# Fitting a helical minibinder to SmtB

The target, the HTH-type transcriptional repressor SmtB from Neisseriaceae, presented a mixed chemical problem: hydrophobic helix faces, acidic side chains, short strands and loops with exposed backbone all lay within one site. A binder had to cover the nonpolar surface without leaving polar groups short of partners. All structures and binding effects here were computed, and none was measured.

Target sequence: MLKTAPILQPTPTLNETAQLFKALSNPQRLAILLDLNDDVRSLKELAESTGQPPTQLATHLEKLRQMGIVDHTRFMRILQYRIISPTVLSVLKTLQPENKIVA

Starting 90-residue minibinder: GSEEDESEEERRFKEYIREYNREYQREVMREVREYGSIEEYLDRILRKLSKEALEDLRKALELVIKYSKSPRKRERAKAFLKRVEEVMAQ

In silico complex, binder last:
């Protein structure tokens, strides 16, 4: 069951900032987060797009889940991962090209 | 290919979660824009990082740029790196 969207906290705490830094400063996790910022992804899709072995991906995804950055929704045997942290979403979305925005 | 083996239920589930995720992200970005500019929000977070943390982030971004097979990921990492370097220069 999908959770309702939390209200964005515009000023993260010092601890939240430290956790964000740790998540983003690992290149394997950063690559995963950039992919998830675009769309929900299964483990198979992340392996294909990042080139990372599935066991390594699972470890990174579990760490991100424990940090409250990523979650998954399960249907049968398929897990779809997505970013749930509003802070991480906001940081990554600031880098989106504005080309799709009608002036 | 293997995509032909996906059930119709699996495809409908994926479509449902993608739309839910898009709406969730739109709500988050709506809140950010009301806070000010998205760039100001990013700058506030980056300025809280230590010099060492910014350098570690820069190195991680450089590895994504160098090794990612996705042109889109490389482009986004370059934009992020530019912001990190601007903050480091202040």

Each variant was built from and compared with the reference, the best design up to that point. All changes were made in the binder.

## The binder's first three helices

The first variant carried K48->Y. This lysine, in the second helix, hydrogen-bonded to the backbone of target P12 and lay against target T17. The change was predicted to be neutral. The tyrosine found no lasting partner, suggesting that the lysine's contacts were dispensable.

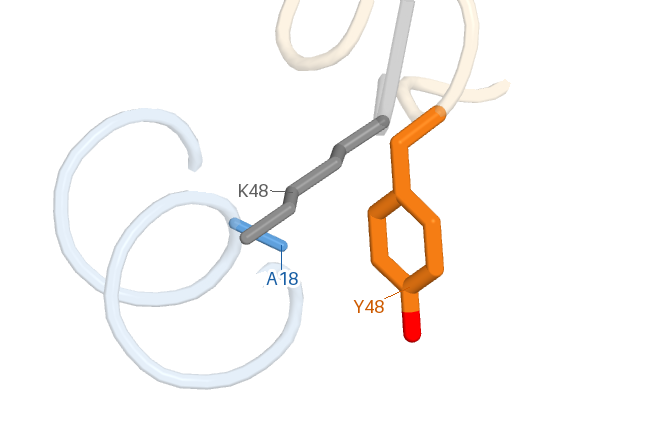
Binder K48->Y near target A18, with the old binder overlaid on the new pose; in close-ups, old side chains are gray, new ones orange and target residues blue. Dashes in these pictures mark polar contacts in a single prediction; only those that persist from model to model count as bonds in the text.

F13->Y/K48->Y/L61->A revisited that lysine. F13, in the first helix, rested on target strand residues T73, F75 and Q80, while L61, in the third, met target L30. Computed binding stayed about level. Y13 hydrogen-bonded to target T73 and packed against F75 and I78, Y48 touched target T17, and A61 only grazed target L30. Gains and losses may have cancelled.

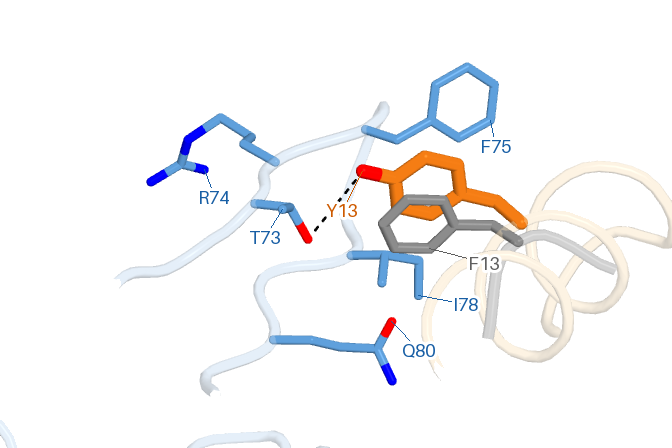
Binder F13->Y with target T73, R74, F75, I78 and Q80.

L57->R replaced a third-helix leucine that lay against target L24. This variant underperformed badly in silico and could not be placed reliably on the target. A long, charged side chain probably suited this hydrophobic patch poorly.

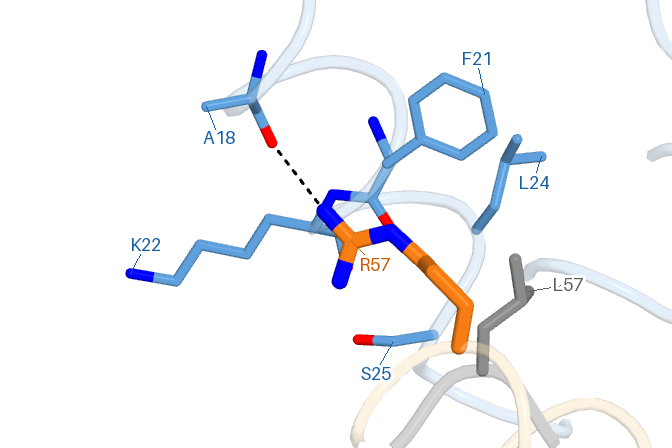
Binder L57->R with target A18, F21, K22, L24 and S25.

I17->L/N21->S/M29->K altered the first helix, where I17 touched target L2, V40 and T73, N21 met target V40 and R82, and M29 met target K93. Computed binding went down, and the binding mode became uncertain. The shorter serine may have lost packing, or the lysine may have been repelled by target K93, but the effects could not be separated.

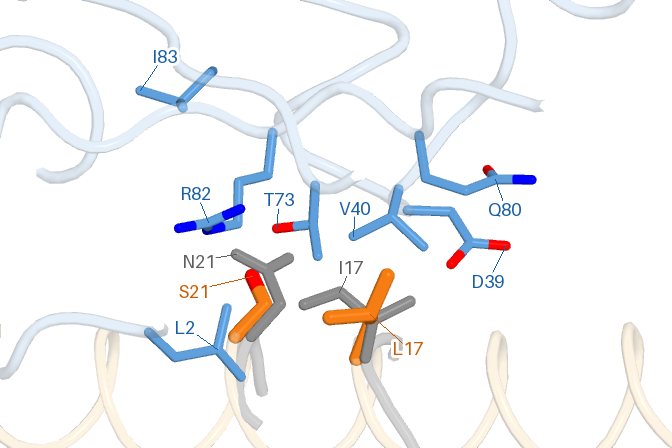
Binder I17->L/N21->S with target L2, D39, V40, T73, Q80, R82 and I83.

F13->L/V28->R/L63->F changed the ring on the target's strands, a valine against target P86 and L89, and a leucine against target P27. The combination was predicted to be strongly deleterious and yielded no dependable complex. Losing the ring or crowding either proline could have been responsible.

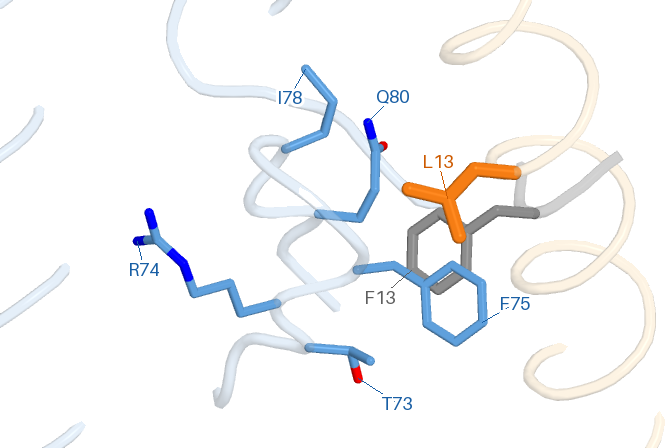
Binder F13->L with target T73, R74, F75, I78 and Q80.

L57->T returned to the leucine on target L24. It performed much like the reference in silico, although the threonine merely brushed target F21 and S25. The earlier arginine's problem therefore seemed to be its charge or length, more than the missing leucine.

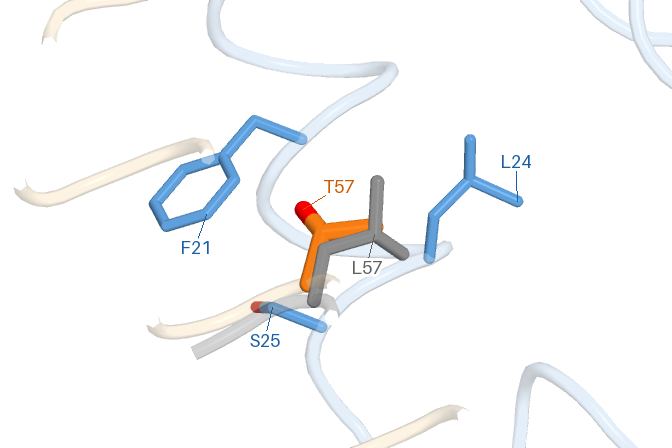
Binder L57->T with target F21, L24 and S25.

L61->N put a polar amide in place of the leucine against target L30. Computed binding hardly moved. Like alanine before it, asparagine made only faint contact there, so this leucine's packing appeared to contribute little.

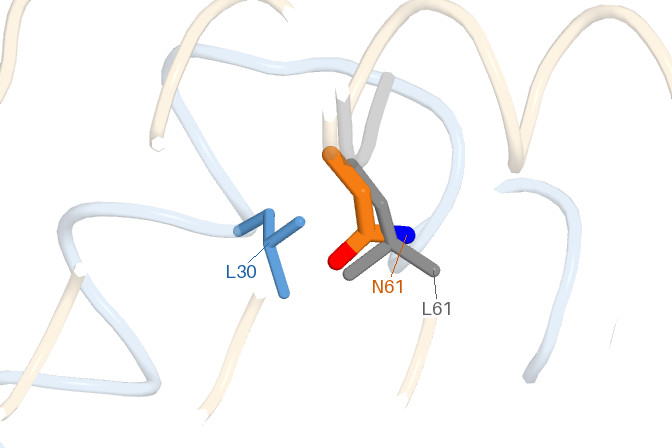
Binder L61->N beside target L30.

E9->I exchanged a first-helix glutamate that leaned on target F75. The prediction was neutral. Isoleucine lay against the same ring, and its greater hydrophobicity apparently added little at the interface's edge.

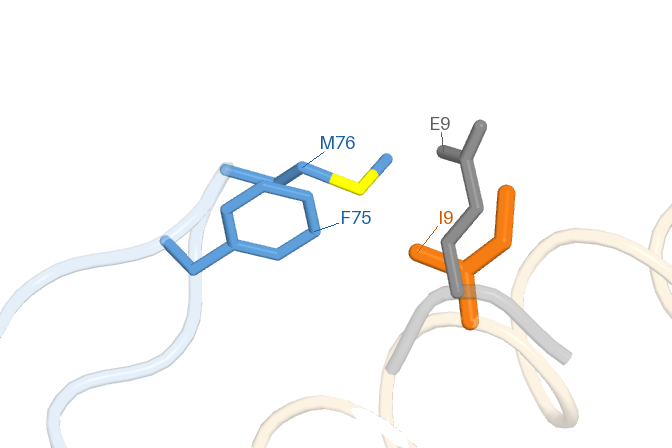
Binder E9->I with target F75 and M76.

I17->M substituted a flexible chain for the branched one touching target L2, V40 and T73. It was computed to be neither favorable nor unfavorable. Methionine kept only target T73, which suggested some latitude in hydrophobic shape here.

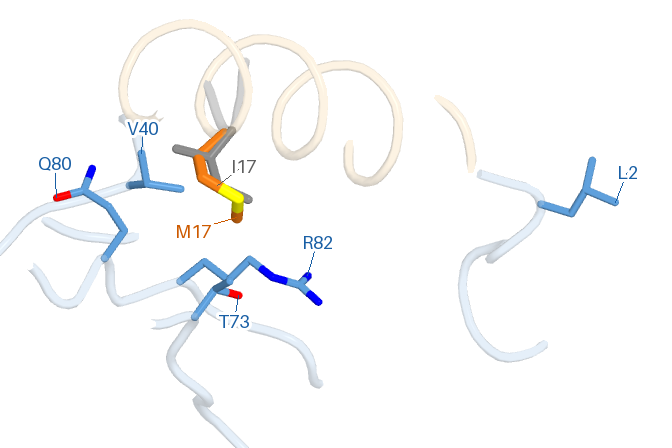
Binder I17->M with target L2, V40, T73, Q80 and R82.

## Around the target's last helix

V28->G removed the side chain that rested on target P86 and L89. This variant outperformed the reference in silico and replaced it. The binder shifted, leaving G28 in light contact with target P86 and S90, while binder Y20 gained packing and a backbone hydrogen bond with target I7. Glycine usually destabilizes helices, but here the vacated space may have let the binder settle more comfortably.

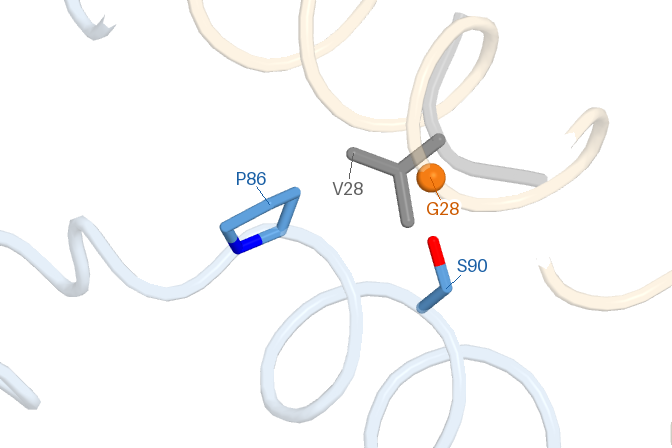
Binder V28->G near target P86 and S90, with the old binder overlaid on the new pose.

M29->I/L61->W/R72->Q came next. In the new reference, M29 packed on target S90 and hydrogen-bonded to it through the backbone, L61 still met target L30, and R72, in the fourth helix, formed a salt bridge with target D38. Computed binding fell sharply. Tryptophan reached target L92 as well as L30, but I29 scarcely touched target S90, the salt bridge vanished, and binder Y20 left target I7. The ring's bulk or the lost polar bonds may have outweighed the added packing.

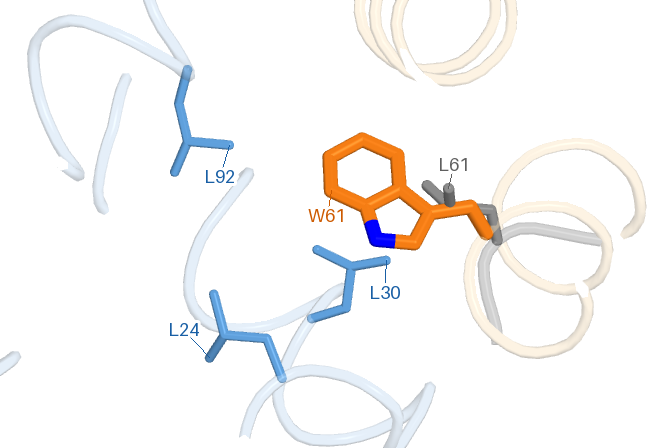
Binder L61->W with target L24, L30 and L92.

## The helical faces around target F21 and L30

G1->N/I17->L/I45->L spanned the binder's terminus and first two helices. G1 had no steady partner, I17 now touched target V40 and R82, and I45 lay on target L14, T17, A18 and F21. The set was predicted to be beneficial and became the reference. The binder moved again, with L17 against target V40, T73 and Q80, L45 against target P12, T17 and F21, and N1 still free.

The leucines may have fitted better, and leucine also favors helices more than isoleucine does, but no change was tested alone. I17->L had been part of an unfavorable set earlier, so its effect depended on context or had been masked by its companions.

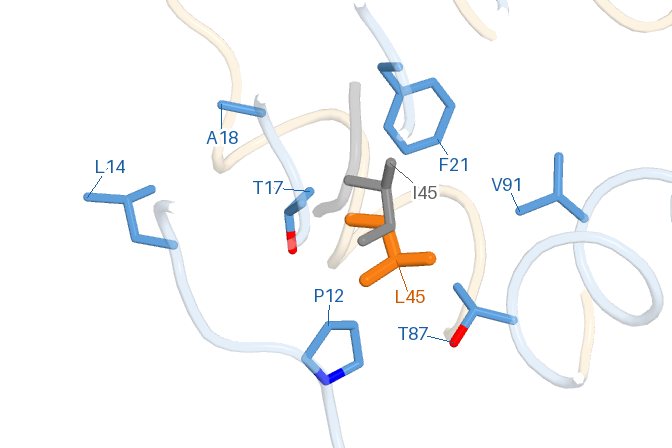
Binder I45->L with target P12, L14, T17, A18, F21, T87 and V91.

L45->F enlarged the new leucine on target P12, T17 and F21. It was computed to be highly unfavorable. The ring met target V91 instead, and binder K48 lost its hydrogen bond to the backbone of target P12. A space that accepted isoleucine and leucine was probably the wrong shape for a rigid aromatic group.

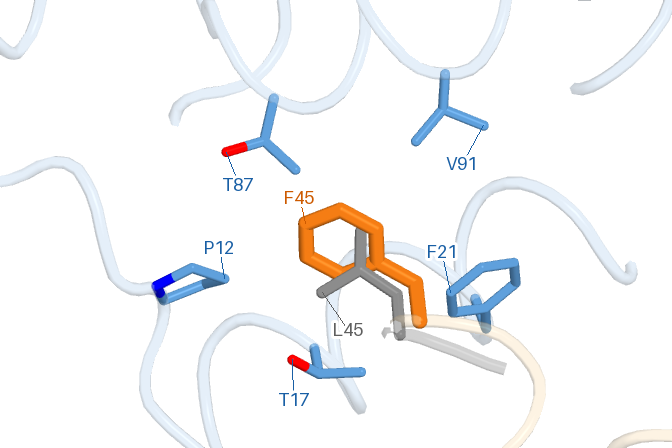
Binder L45->F with target P12, T17, F21, T87 and V91.

L61->E introduced an acid where leucine touched target L30. Computed binding dropped steeply, with no trustworthy placement of the binder. Since alanine and asparagine had been tolerated in an earlier reference, the likely cost was burying a charge against nonpolar surface.

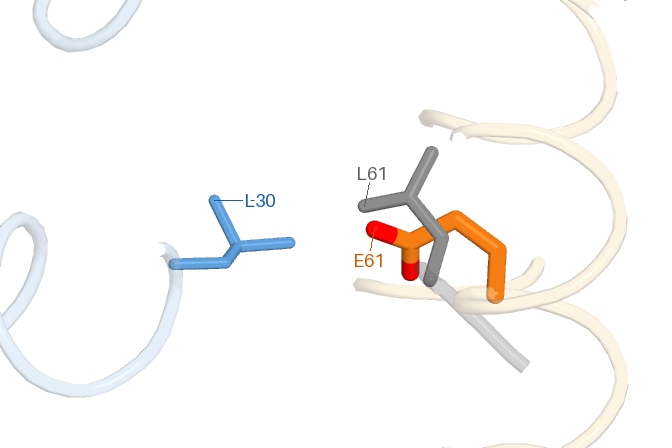
Binder L61->E beside target L30, with the variant overlaid on the earlier design's pose.

## The binder's fourth helix and the target's loops

Y16->L/A60->M/R76->F changed a tyrosine on target L2, an alanine against target S25, N26 and P27, and a fourth-helix arginine. That arginine paired with target D38, hydrogen-bonded to target N37 and the L92 backbone, and lay along target L34 and Q96. The variant underperformed by a wide margin in silico. L16 lost contact, M60 kept only target S25, and F76 sat among target L24, L30, L92 and L95. The larger side chains may have disturbed the fit, though none could be singled out.

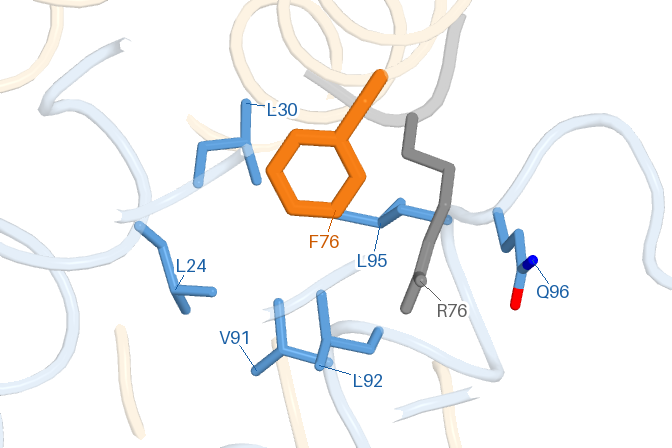
Binder R76->F with target L24, L30, V91, L92, L95 and Q96, the old binder overlaid on the new pose.

R76->E reversed the charge of the same arginine, the partner of target N37 and D38. The change was predicted to be neutral. Glutamate gave up the polar network and simply touched target L95. The contacts did not explain this tolerance, but it argued against blaming the previous decline on arginine's loss alone.

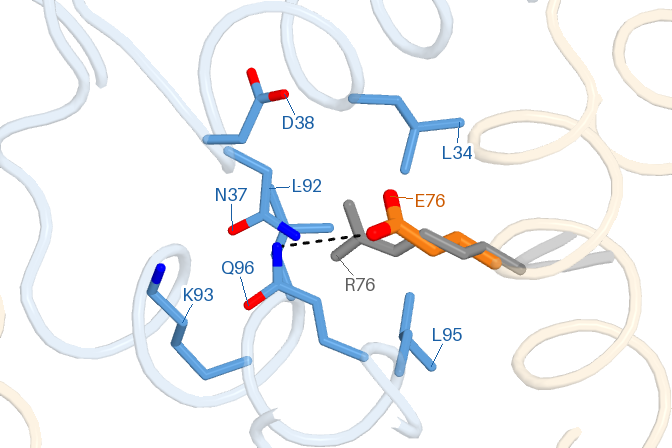
Binder R76->E with target L34, N37, D38, L92, K93, L95 and Q96.

E27->Q neutralized a first-helix glutamate with no steady target contact. Computed binding went up, and the change was kept. Glutamine hydrogen-bonded to the backbone of target I7 and Q9 and packed against target L8 and P86. An amide can both donate and accept hydrogen bonds and is easier to bury than a carboxylate, which probably suited this loop.

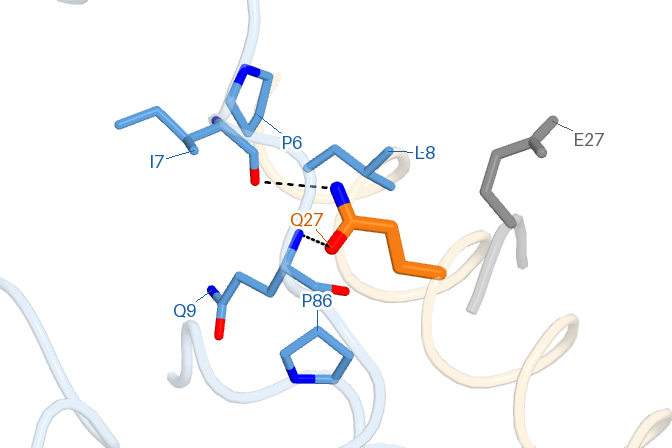
Binder E27->Q with target P6, I7, L8, Q9 and P86, the old binder overlaid on the new pose.

## What the site asked of a binder

That variant was the best overall, carrying G1->N/I17->L/E27->Q/V28->G/I45->L. It far outperformed the starting design in silico, and its interface was predicted with confidence.

Final sequence: NSEEDESEEERRFKEYLREYNREYQRQGMREVREYGSIEEYLDRLLRKLSKEALEDLRKALELVIKYSKSPRKRERAKAFLKRVEEVMAQ

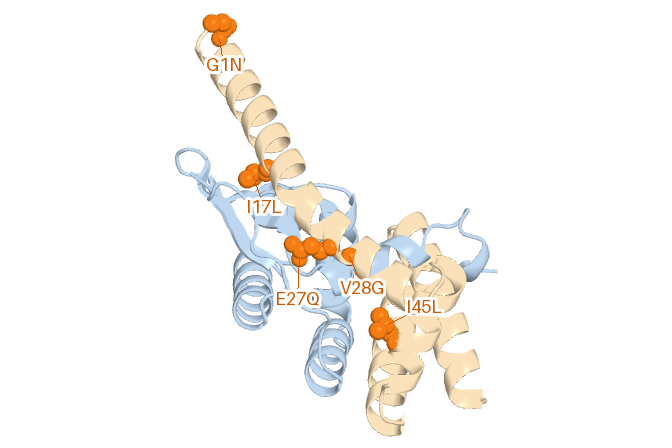
The final complex, with the target pale blue, the binder pale orange and side chains differing from the start as orange spheres.

The predictions favored a close fit over added bulk. The clearest preferences were glycine at binder position 28, beside target S90, and glutamine at 27, facing the backbone of target I7 and Q9. Medium aliphatic side chains suited binder position 45, against target T17 and F21, and position 17, against target V40 and T73. Phenylalanine or tyrosine at binder position 13 covered target F75. Binder L42, L49 and F80 also surrounded target F21, although their importance was untested.

Binder positions 9, 48 and 76 tolerated quite different chemistry, so a modelled salt bridge or hydrogen bond was not necessarily essential. Positions 57 and 61 accepted leucine or the smaller, uncharged residues tried. Above all, the predictions favored avoiding arginine at binder 57, glutamate at 61 and phenylalanine at 45, each of which brought charge or bulk to the target's hydrophobic helix faces.